Engineer: The target is the bacterial RNA polymerase-binding transcription factor CarD: MFKNFRVGDMTVYPTQGVAEVLGIESREVAGNQTTFYMLRLIDSDRRIMIPLNKALSVGLRQVISEDEVQAVMGLLKTKPAKLTRQNWNRRYRGYLDKLKTGSLYDVAEVLRDLYLLRYEKPLSFGEKRLLDTARELLTTEISVATSADMKGIQDEIDDIFPPPEYELQAAAKNAEEDSTPSKKS

The starting minibinder is: HEDEYDIEVKLAVDAFGNHVARLTVNENGRRWEFEVVLEWDPSEEQIEELARDFLEAFMREMERQ

Predicted structure:
Amino acid sequence: MFKNFRVGDMTVYPTQGVAEVLGIESREVAGNQTTFYMLRLIDSDRRIMIPLNKALSVGLRQVISEDEVQAVMGLLKTKPAKLTRQNWNRRYRGYLDKLKTGSLYDVAEVLRDLYLLRYEKPLSFGEKRLLDTARELLTTEISVATSADMKGIQDEIDDIFPPPEYELQAAAKNAEEDSTPSKKS
Amino acid sequence: HEDEYDIEVKLAVDAFGNHVARLTVNENGRRWEFEVVLEWDPSEEQIEELARDFLEAFMREMERQ
């Protein structure tokens, strides 16, 4: 939390994911000398500059340890004490707040809760985006922490949360319509 | 040496409440996108100066690779 990163270090920028520190550069801005981390997100072409004195407030942190990866994956398999029944606006804000903490445990809770909600009903557009964001944040950091490929980690997550019945029925219906157009009564 | 790039700046607040400057730099037909986390309320002039400095720093880093 209060640790300084060095060039070449991997760091986690909450909500954005894992980044490499490409450089640490000082610039005069409005008469003040300001030092920045120059970051490159490993999953994209995006570059992010963060003043060193903002690093703590934006939640810049180290990549989790392998022991923590096991705890996070275990959390995905747990049943929450109570699946939320709050209205959608309060749930959405709660999910955003958890993602902003930068804790991968909070990210995993969001992901688990959204996957479990999917069994009750199809997710809304906003919920699908949060699920995709949480999934990408989780898989990217675990991949870096364990030096494993992202596909394998994504497969592990998919094995924990198989598709709900209504999605399987929809997929089977689409495949039937595509595969036998010439079938007659 | 002639400057070969145009810089466009957009100030924003993202969905999580972070104040950011989104920078698009066009350099010799190549497009760069940067994001700068802000702790202050900069003028347009300050943002443009910062964008130019960071572009030069990233270009130096790319040349080492």
């Amino acid at each position: 939390m209060f640790k300084n990163f060095r060039v070449g270090d991997m760091t986690v920028y909450p909500t954005q994911g894992v980044a490499e520190v490409l450089g640490i550069e000082s610039r005069e801005v409005a008469g003040n000398q300001t030092t920045f981390y120059m970051l490159r997100l490993i999953d994209s072409d995006r570059r992010i500059m963060i003043p060193l004195n903002k690093a703590l407030s934006v939640g810049l942190r180290q990549v989790i340890s392998e022991d923590e990866v096991q705890a996070v994956m275990g959390l995905l398999k747990t049943k929450p004490a109570k699946l939320t029944r709050q209205n959608w606006n309060r749930r959405y804000r709660g999910y955003l707040d958890k993602l902003k903490t930068g804790s991968l445990y909070d990210v995993a809770e969001v992901l688990r809760d959204l996957y479990l909600l999917r069994y009750e009903k199809p997710l809304s557009f906003g919920e699908k985006r949060l699920l995709d964001t949480a999934r990408e944040l989780l898989t990217t950091e675990i991949s870096v922490a364990t030096s494993a490929d992202m596909k394998g980690i994504q497969d592990e997550i998919d094995d924990i949360f198989p598709p709900p019945e209504y999605e399987l029925q929809a997929a089977a219906k689409n495949a039937e319509e595509d595969s036998t157009p010439s079938k007659k009564s | 040496h002639e400057d070969e790039y145009d810089i466009e700046v957009k100030l924003a607040v993202d969905a999580f409440g972070n104040h950011v400057a989104r920078l698009t730099v066009n350099e010799n037909g190549r497009r760069w996108e940067f994001e700068v986390v802000l702790e202050w309320d900069p003028s347009e002039e300050q943002i443009e100066e910062l964008a130019r400095d960071f572009l030069e720093a990233f270009m130096r880093e790319m040349e080492r690779q």

All structures here, and all judgments of whether binding rises, falls or holds, are computed rather than measured.

Is F16V/A57D/F58Q predicted to weaken binding?

Analyst: Yes, it is. Binder loop residue Phe16 rests against target Thr15, Leu96 and Lys100. On the binder's helix, Ala57 touches target Met38, and Phe58 covers target Leu22, Met38, Arg47 and Met49. The variant has no reliable placement. Polar groups facing that largely oily patch may be costly, but no single change can be blamed.

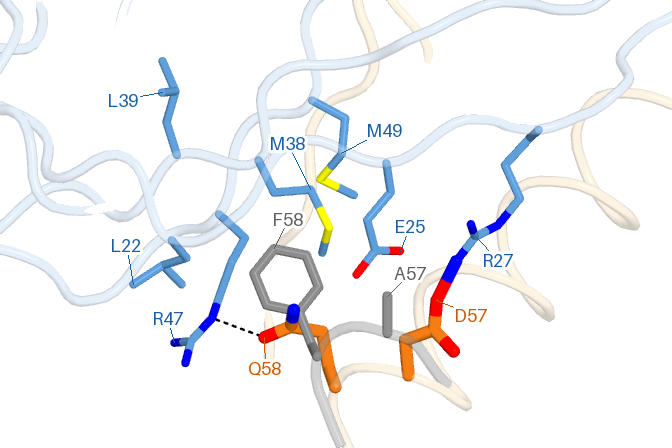
F58Q and A57D near target Leu22, Met38, Arg47 and Met49, with old side chains gray, new ones orange and target residues blue. These views use one predicted model apiece and draw its polar contacts as dashes; the discussion ignores those that don't recur across predictions.

Engineer: Is A15W/A57K predicted to be better, worse or a tie?

Analyst: Worse. Binder Ala15 only grazes target Leu96 and Lys100, while Ala57 meets target Met38. Both become much larger, and again the complex cannot be placed confidently, so crowding is only a guess.

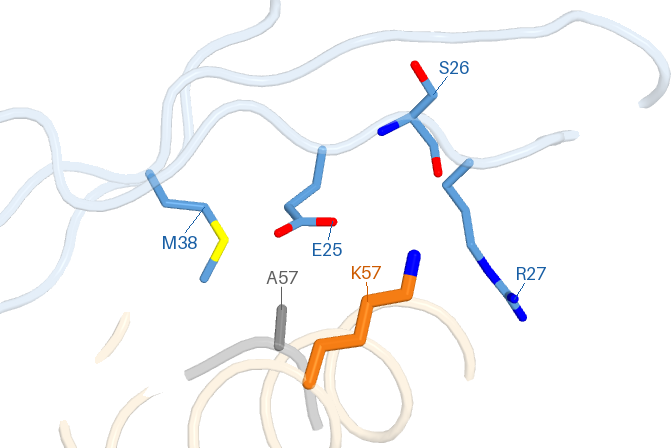
A57K near target Glu25, Arg27 and Met38.

Engineer: What does D53S do to modelled binding?

Analyst: It enhances it. On the binder's helix, Asp53 lies against target Arg27 without a salt bridge. Ser53 hydrogen-bonds to that arginine, and binder Leu50 and Phe54 now pack against it too. The small hydroxyl seems to let the helix settle closer. This variant becomes the template, the design that receives further changes.

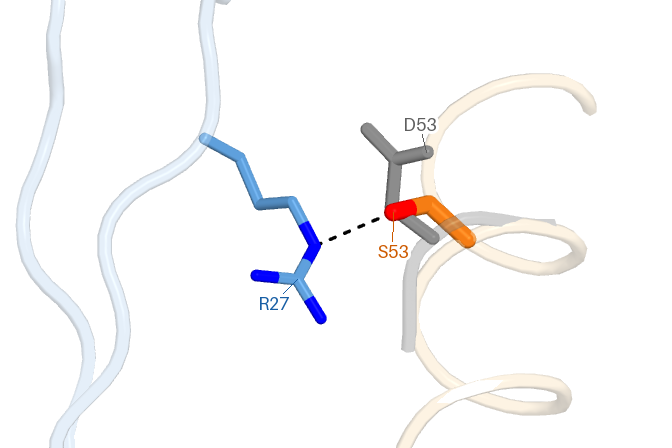
D53S beside target Arg27.

Engineer: In the model, does E35P/F58W tighten or loosen the complex?

Analyst: It loosens it greatly, leaving no dependable arrangement. Binder Glu35, in the third strand, makes backbone hydrogen bonds with target Arg47 and Met49. Proline lacks the amide hydrogen for such pairing, a likely cause, though tryptophan could also crowd Phe58's site.

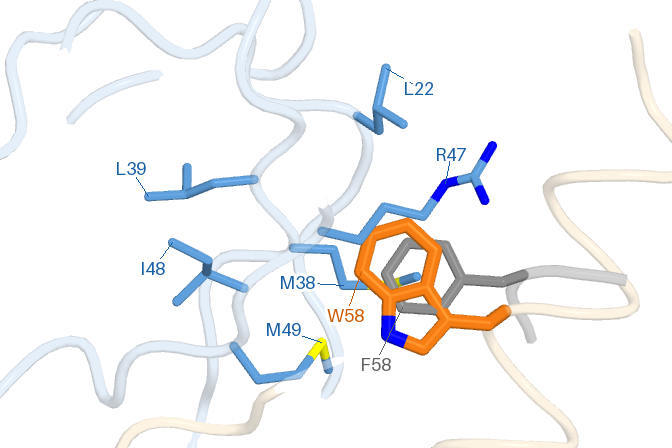
F58W among target Leu22, Met38, Arg47 and Met49.

Engineer: Is F16R/R22D/E35M expected to weaken binding?

Analyst: No, it is expected to strengthen it. On the binder's second strand, Asp22 replaces a like-charge encounter with target Arg46 by a salt bridge. Met35 gives up glutamate's bridge to that arginine and its hydrogen bond to target Tyr13, but packs against both and target Ile48, keeping the backbone pairing. Binder Arg16 lies against target Val58, whereas Phe16 met target Pro14 and Lys100.

Binder Asp14 also gains a hydrogen bond to target Tyr13, and binder Asn18 to target Lys54 and Ser57. Charge matching plausibly helps, but the changes share the credit and all enter the template.

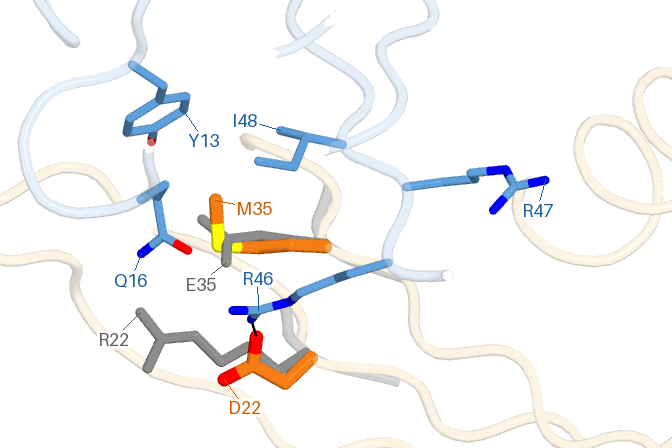
E35M and R22D near target Tyr13, Arg46 and Ile48.

Engineer: How would the predictions tag E61D: better, worse or tie?

Analyst: Tie. Glu61, late in the binder's helix, just brushes target Leu22. The shorter aspartate makes no lasting contact, apparently losing little. The template stays.

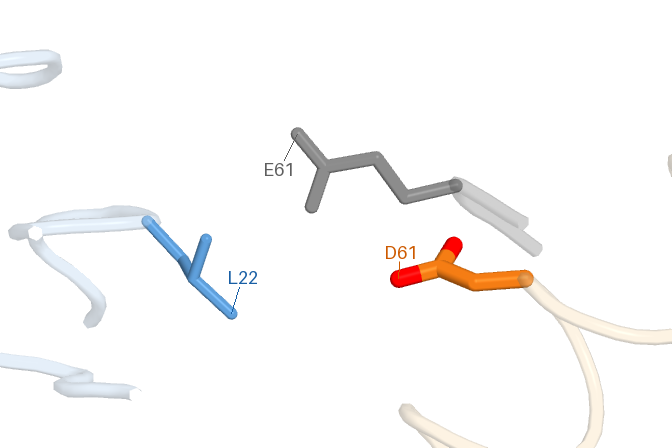
E61D near target Leu22.

Engineer: Explain the predicted effect of R31N on binding.

Analyst: It leaves binding about unchanged. Neither arginine nor asparagine at this spot in the binder's third strand holds a contact with the target. The template keeps Arg31.

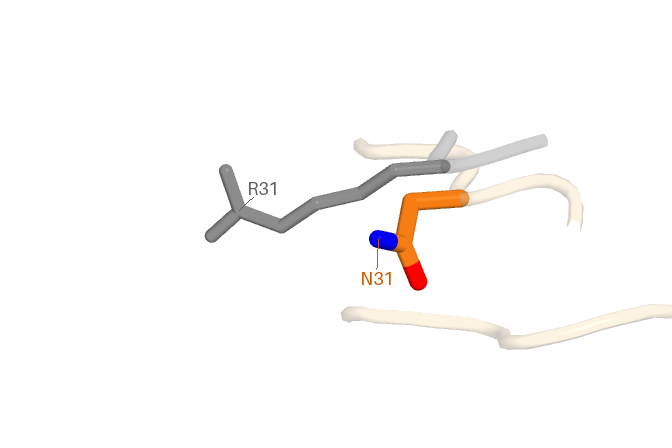
R31N, with no target residue close enough to be drawn.

Engineer: Does F58H tighten or loosen the modelled complex?

Analyst: Neither, to any clear degree. Binder Phe58 packs against target Leu22, Met38, Arg47 and Met49, while the more polar histidine sustains none of this. The contacts don't explain the tie, which cautions against blaming position 58 for the earlier setbacks. Phe58 stays.

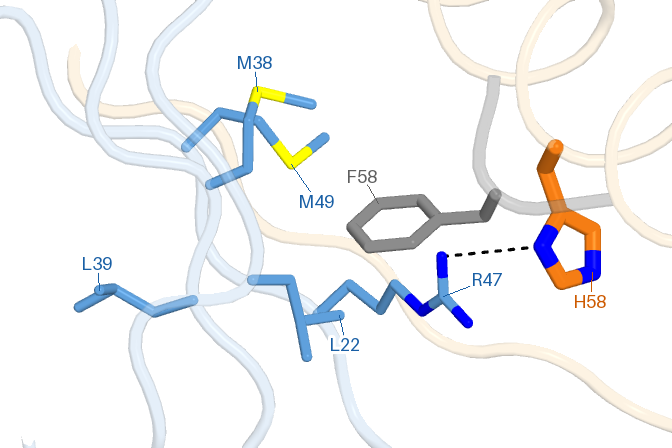
F58H near target Leu22, Met38, Arg47 and Met49.

Engineer: Do the predictions show F34M/L38T weakening binding?

Analyst: No, they show it strengthening. In the binder's third strand, Phe34 touches target Arg47 and Met49, whereas Met34 touches only Met49. Binder loop position 38 skims target Lys54 either way. Along the binder's helix, Ala57 regains target Met38, Arg60 regains a salt bridge to target Glu25, and Glu61 packs on target Leu22. Flexible methionine may help the helix seat, but its effect isn't isolated. Both changes join the template.

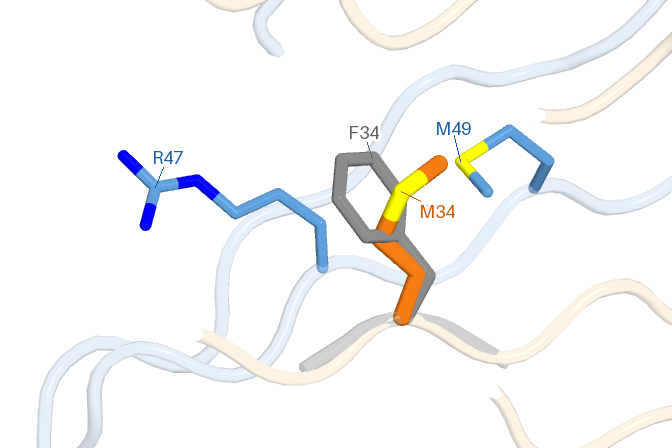
F34M beside target Arg47 and Met49.

Engineer: Is M34I better, worse or a tie in the model?

Analyst: Tie. Ile34 leans on target Arg47 instead of Met49, while binder Leu50 loses target Phe36 and binder Phe54 loses target Met38. Either aliphatic side chain seems to serve, and Met34 remains.

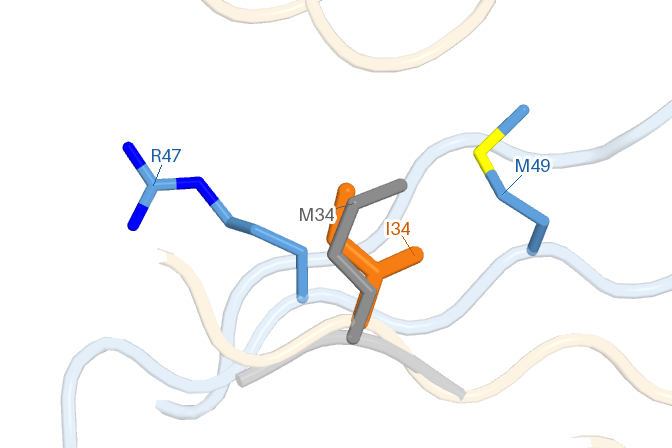
M34I beside target Arg47 and Met49.

Engineer: What is V36Y expected to do to binding?

Analyst: Impair it. Val36, in the binder's pairing strand, sits against target Met49. Tyrosine keeps that contact and reaches target Phe36, but binder Asn18 and Glu39 lose contacts with target Lys54, and the Arg60 salt bridge goes. The large ring probably displaces the binder, despite some new packing. It is not kept.

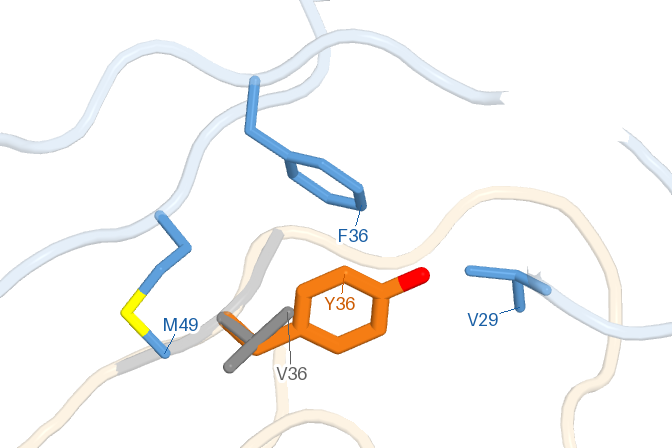
V36Y near target Val29, Phe36 and Met49.

Engineer: Is D14L/E61I computed to tighten or loosen the complex?

Analyst: Neither; it is about the same. In the binder's first strand, Leu14 scarcely reaches target Tyr13, much like Asp14 in this template. Ile61 touches target Leu22 as glutamate does. Binder Ala15 and Arg16 lose some contacts, and the oilier side chains bring no evident benefit. The template stands.

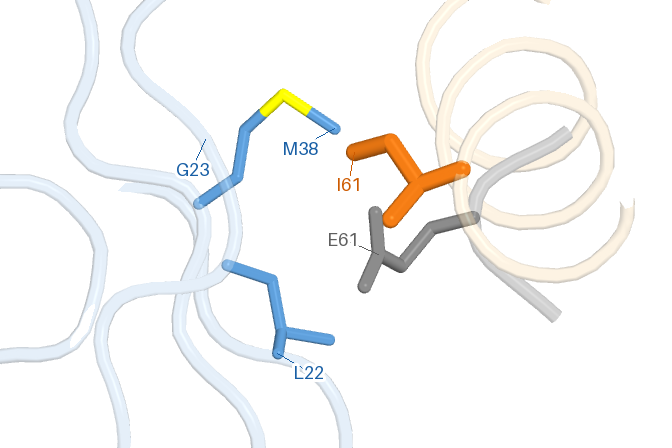
E61I near target Leu22 and Met38.

Engineer: Does V36I weaken predicted binding?

Analyst: No, it strengthens it. Binder Ile36 still packs against target Met49, and binder Glu33 gains contact with target Arg46, although some helix contacts go, including the Arg60 salt bridge. One extra carbon plausibly fills space where tyrosine is too bulky. That bridge disappears in both variants, so it is unlikely to decide the outcome. Ile36 enters the template.

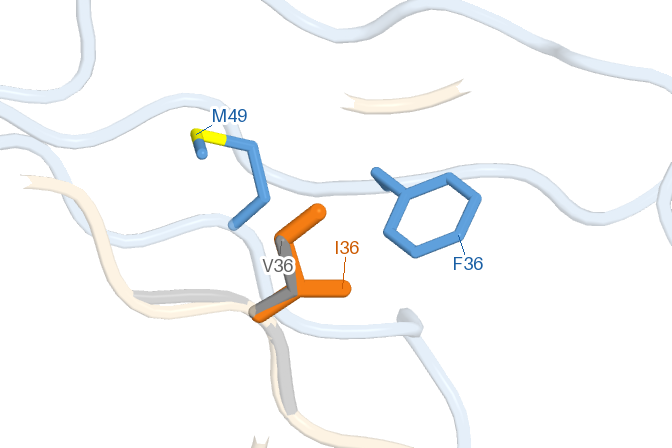
V36I near target Phe36 and Met49.

Engineer: Tag the prediction for N18H/N28R/M34F as better, worse or tie.

Analyst: Worse. Asn18, on the binder's second strand, hydrogen-bonds to target Lys54 and to both the side chain and backbone of target Ser57. Histidine keeps only the Ser57 side-chain bond. Binder loop position 28 stays clear of the target, Phe34 adds contact with target Arg47, and binder Val37 loses target Val58. The lost hydrogen bonds are a plausible cause, but the restored phenylalanine could contribute. None is kept.

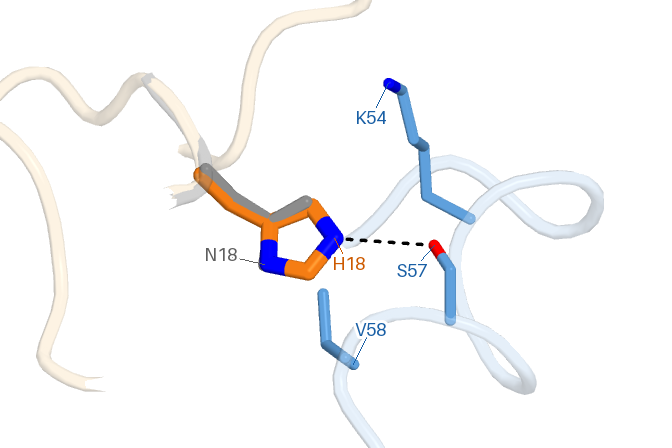
N18H near target Lys54, Ser57 and Val58.

Engineer: How does K10R affect computed binding?

Analyst: It leaves it essentially unchanged. This position in the binder's first strand keeps its positive charge and has no persistent target contact either way. Lys10 stays.

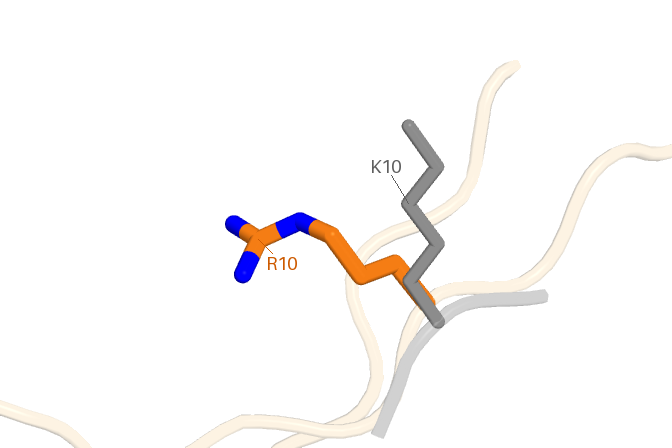
K10R, with no target residue near enough to be shown.

Engineer: Which design is best overall?

Analyst: The one carrying F16R/R22D/F34M/E35M/V36I/L38T/D53S, predicted to bind far better than the start, with a confidently modelled interface: HEDEYDIEVKLAVDARGNHVADLTVNENGRRWEMMIVTEWDPSEEQIEELARSFLEAFMREMERQ

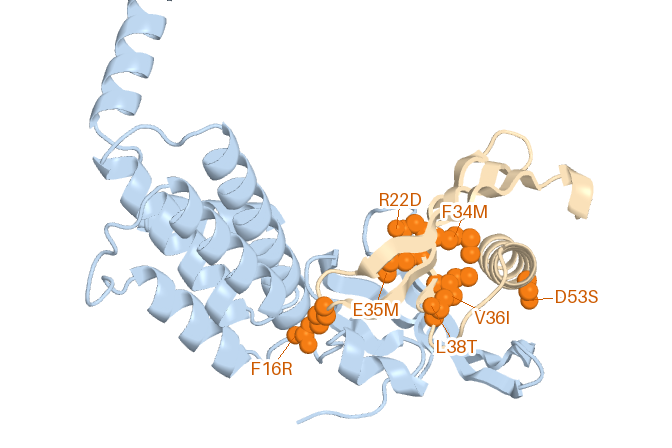
The whole final complex, with the target pale blue, the binder pale orange and side chains that differ from the start as orange spheres.

Engineer: What does this target want from a binder?

Analyst: The predictions favor a strand, binder positions 33 to 37, whose backbone pairs with target Arg47 and Met49. Its side chains are mostly medium-sized and hydrophobic: methionine or isoleucine at 34, isoleucine at 36 against target Met49, Met35 over target Tyr13 and Ile48, and Val37 against target Ile50 and Val58.

Around it, the favored design places an acid at 22 opposite target Arg46, Asn18's amide by target Lys54 and Ser57, Arg16 along target Val58, and Glu39 by target Asn53. A small hydroxyl at 53 suits target Arg27. Binder Trp40 and Phe54 cover the oily surface around target Phe36, though neither is varied here. Binder positions 10, 31, 58 and 61 tolerate K10R, R31N, F58H and E61D.

The predictions argue against tyrosine at 36. Less certainly, since these come with other changes, they disfavor proline in the pairing strand, a positive charge at 22, histidine at 18 and charged residues at 57.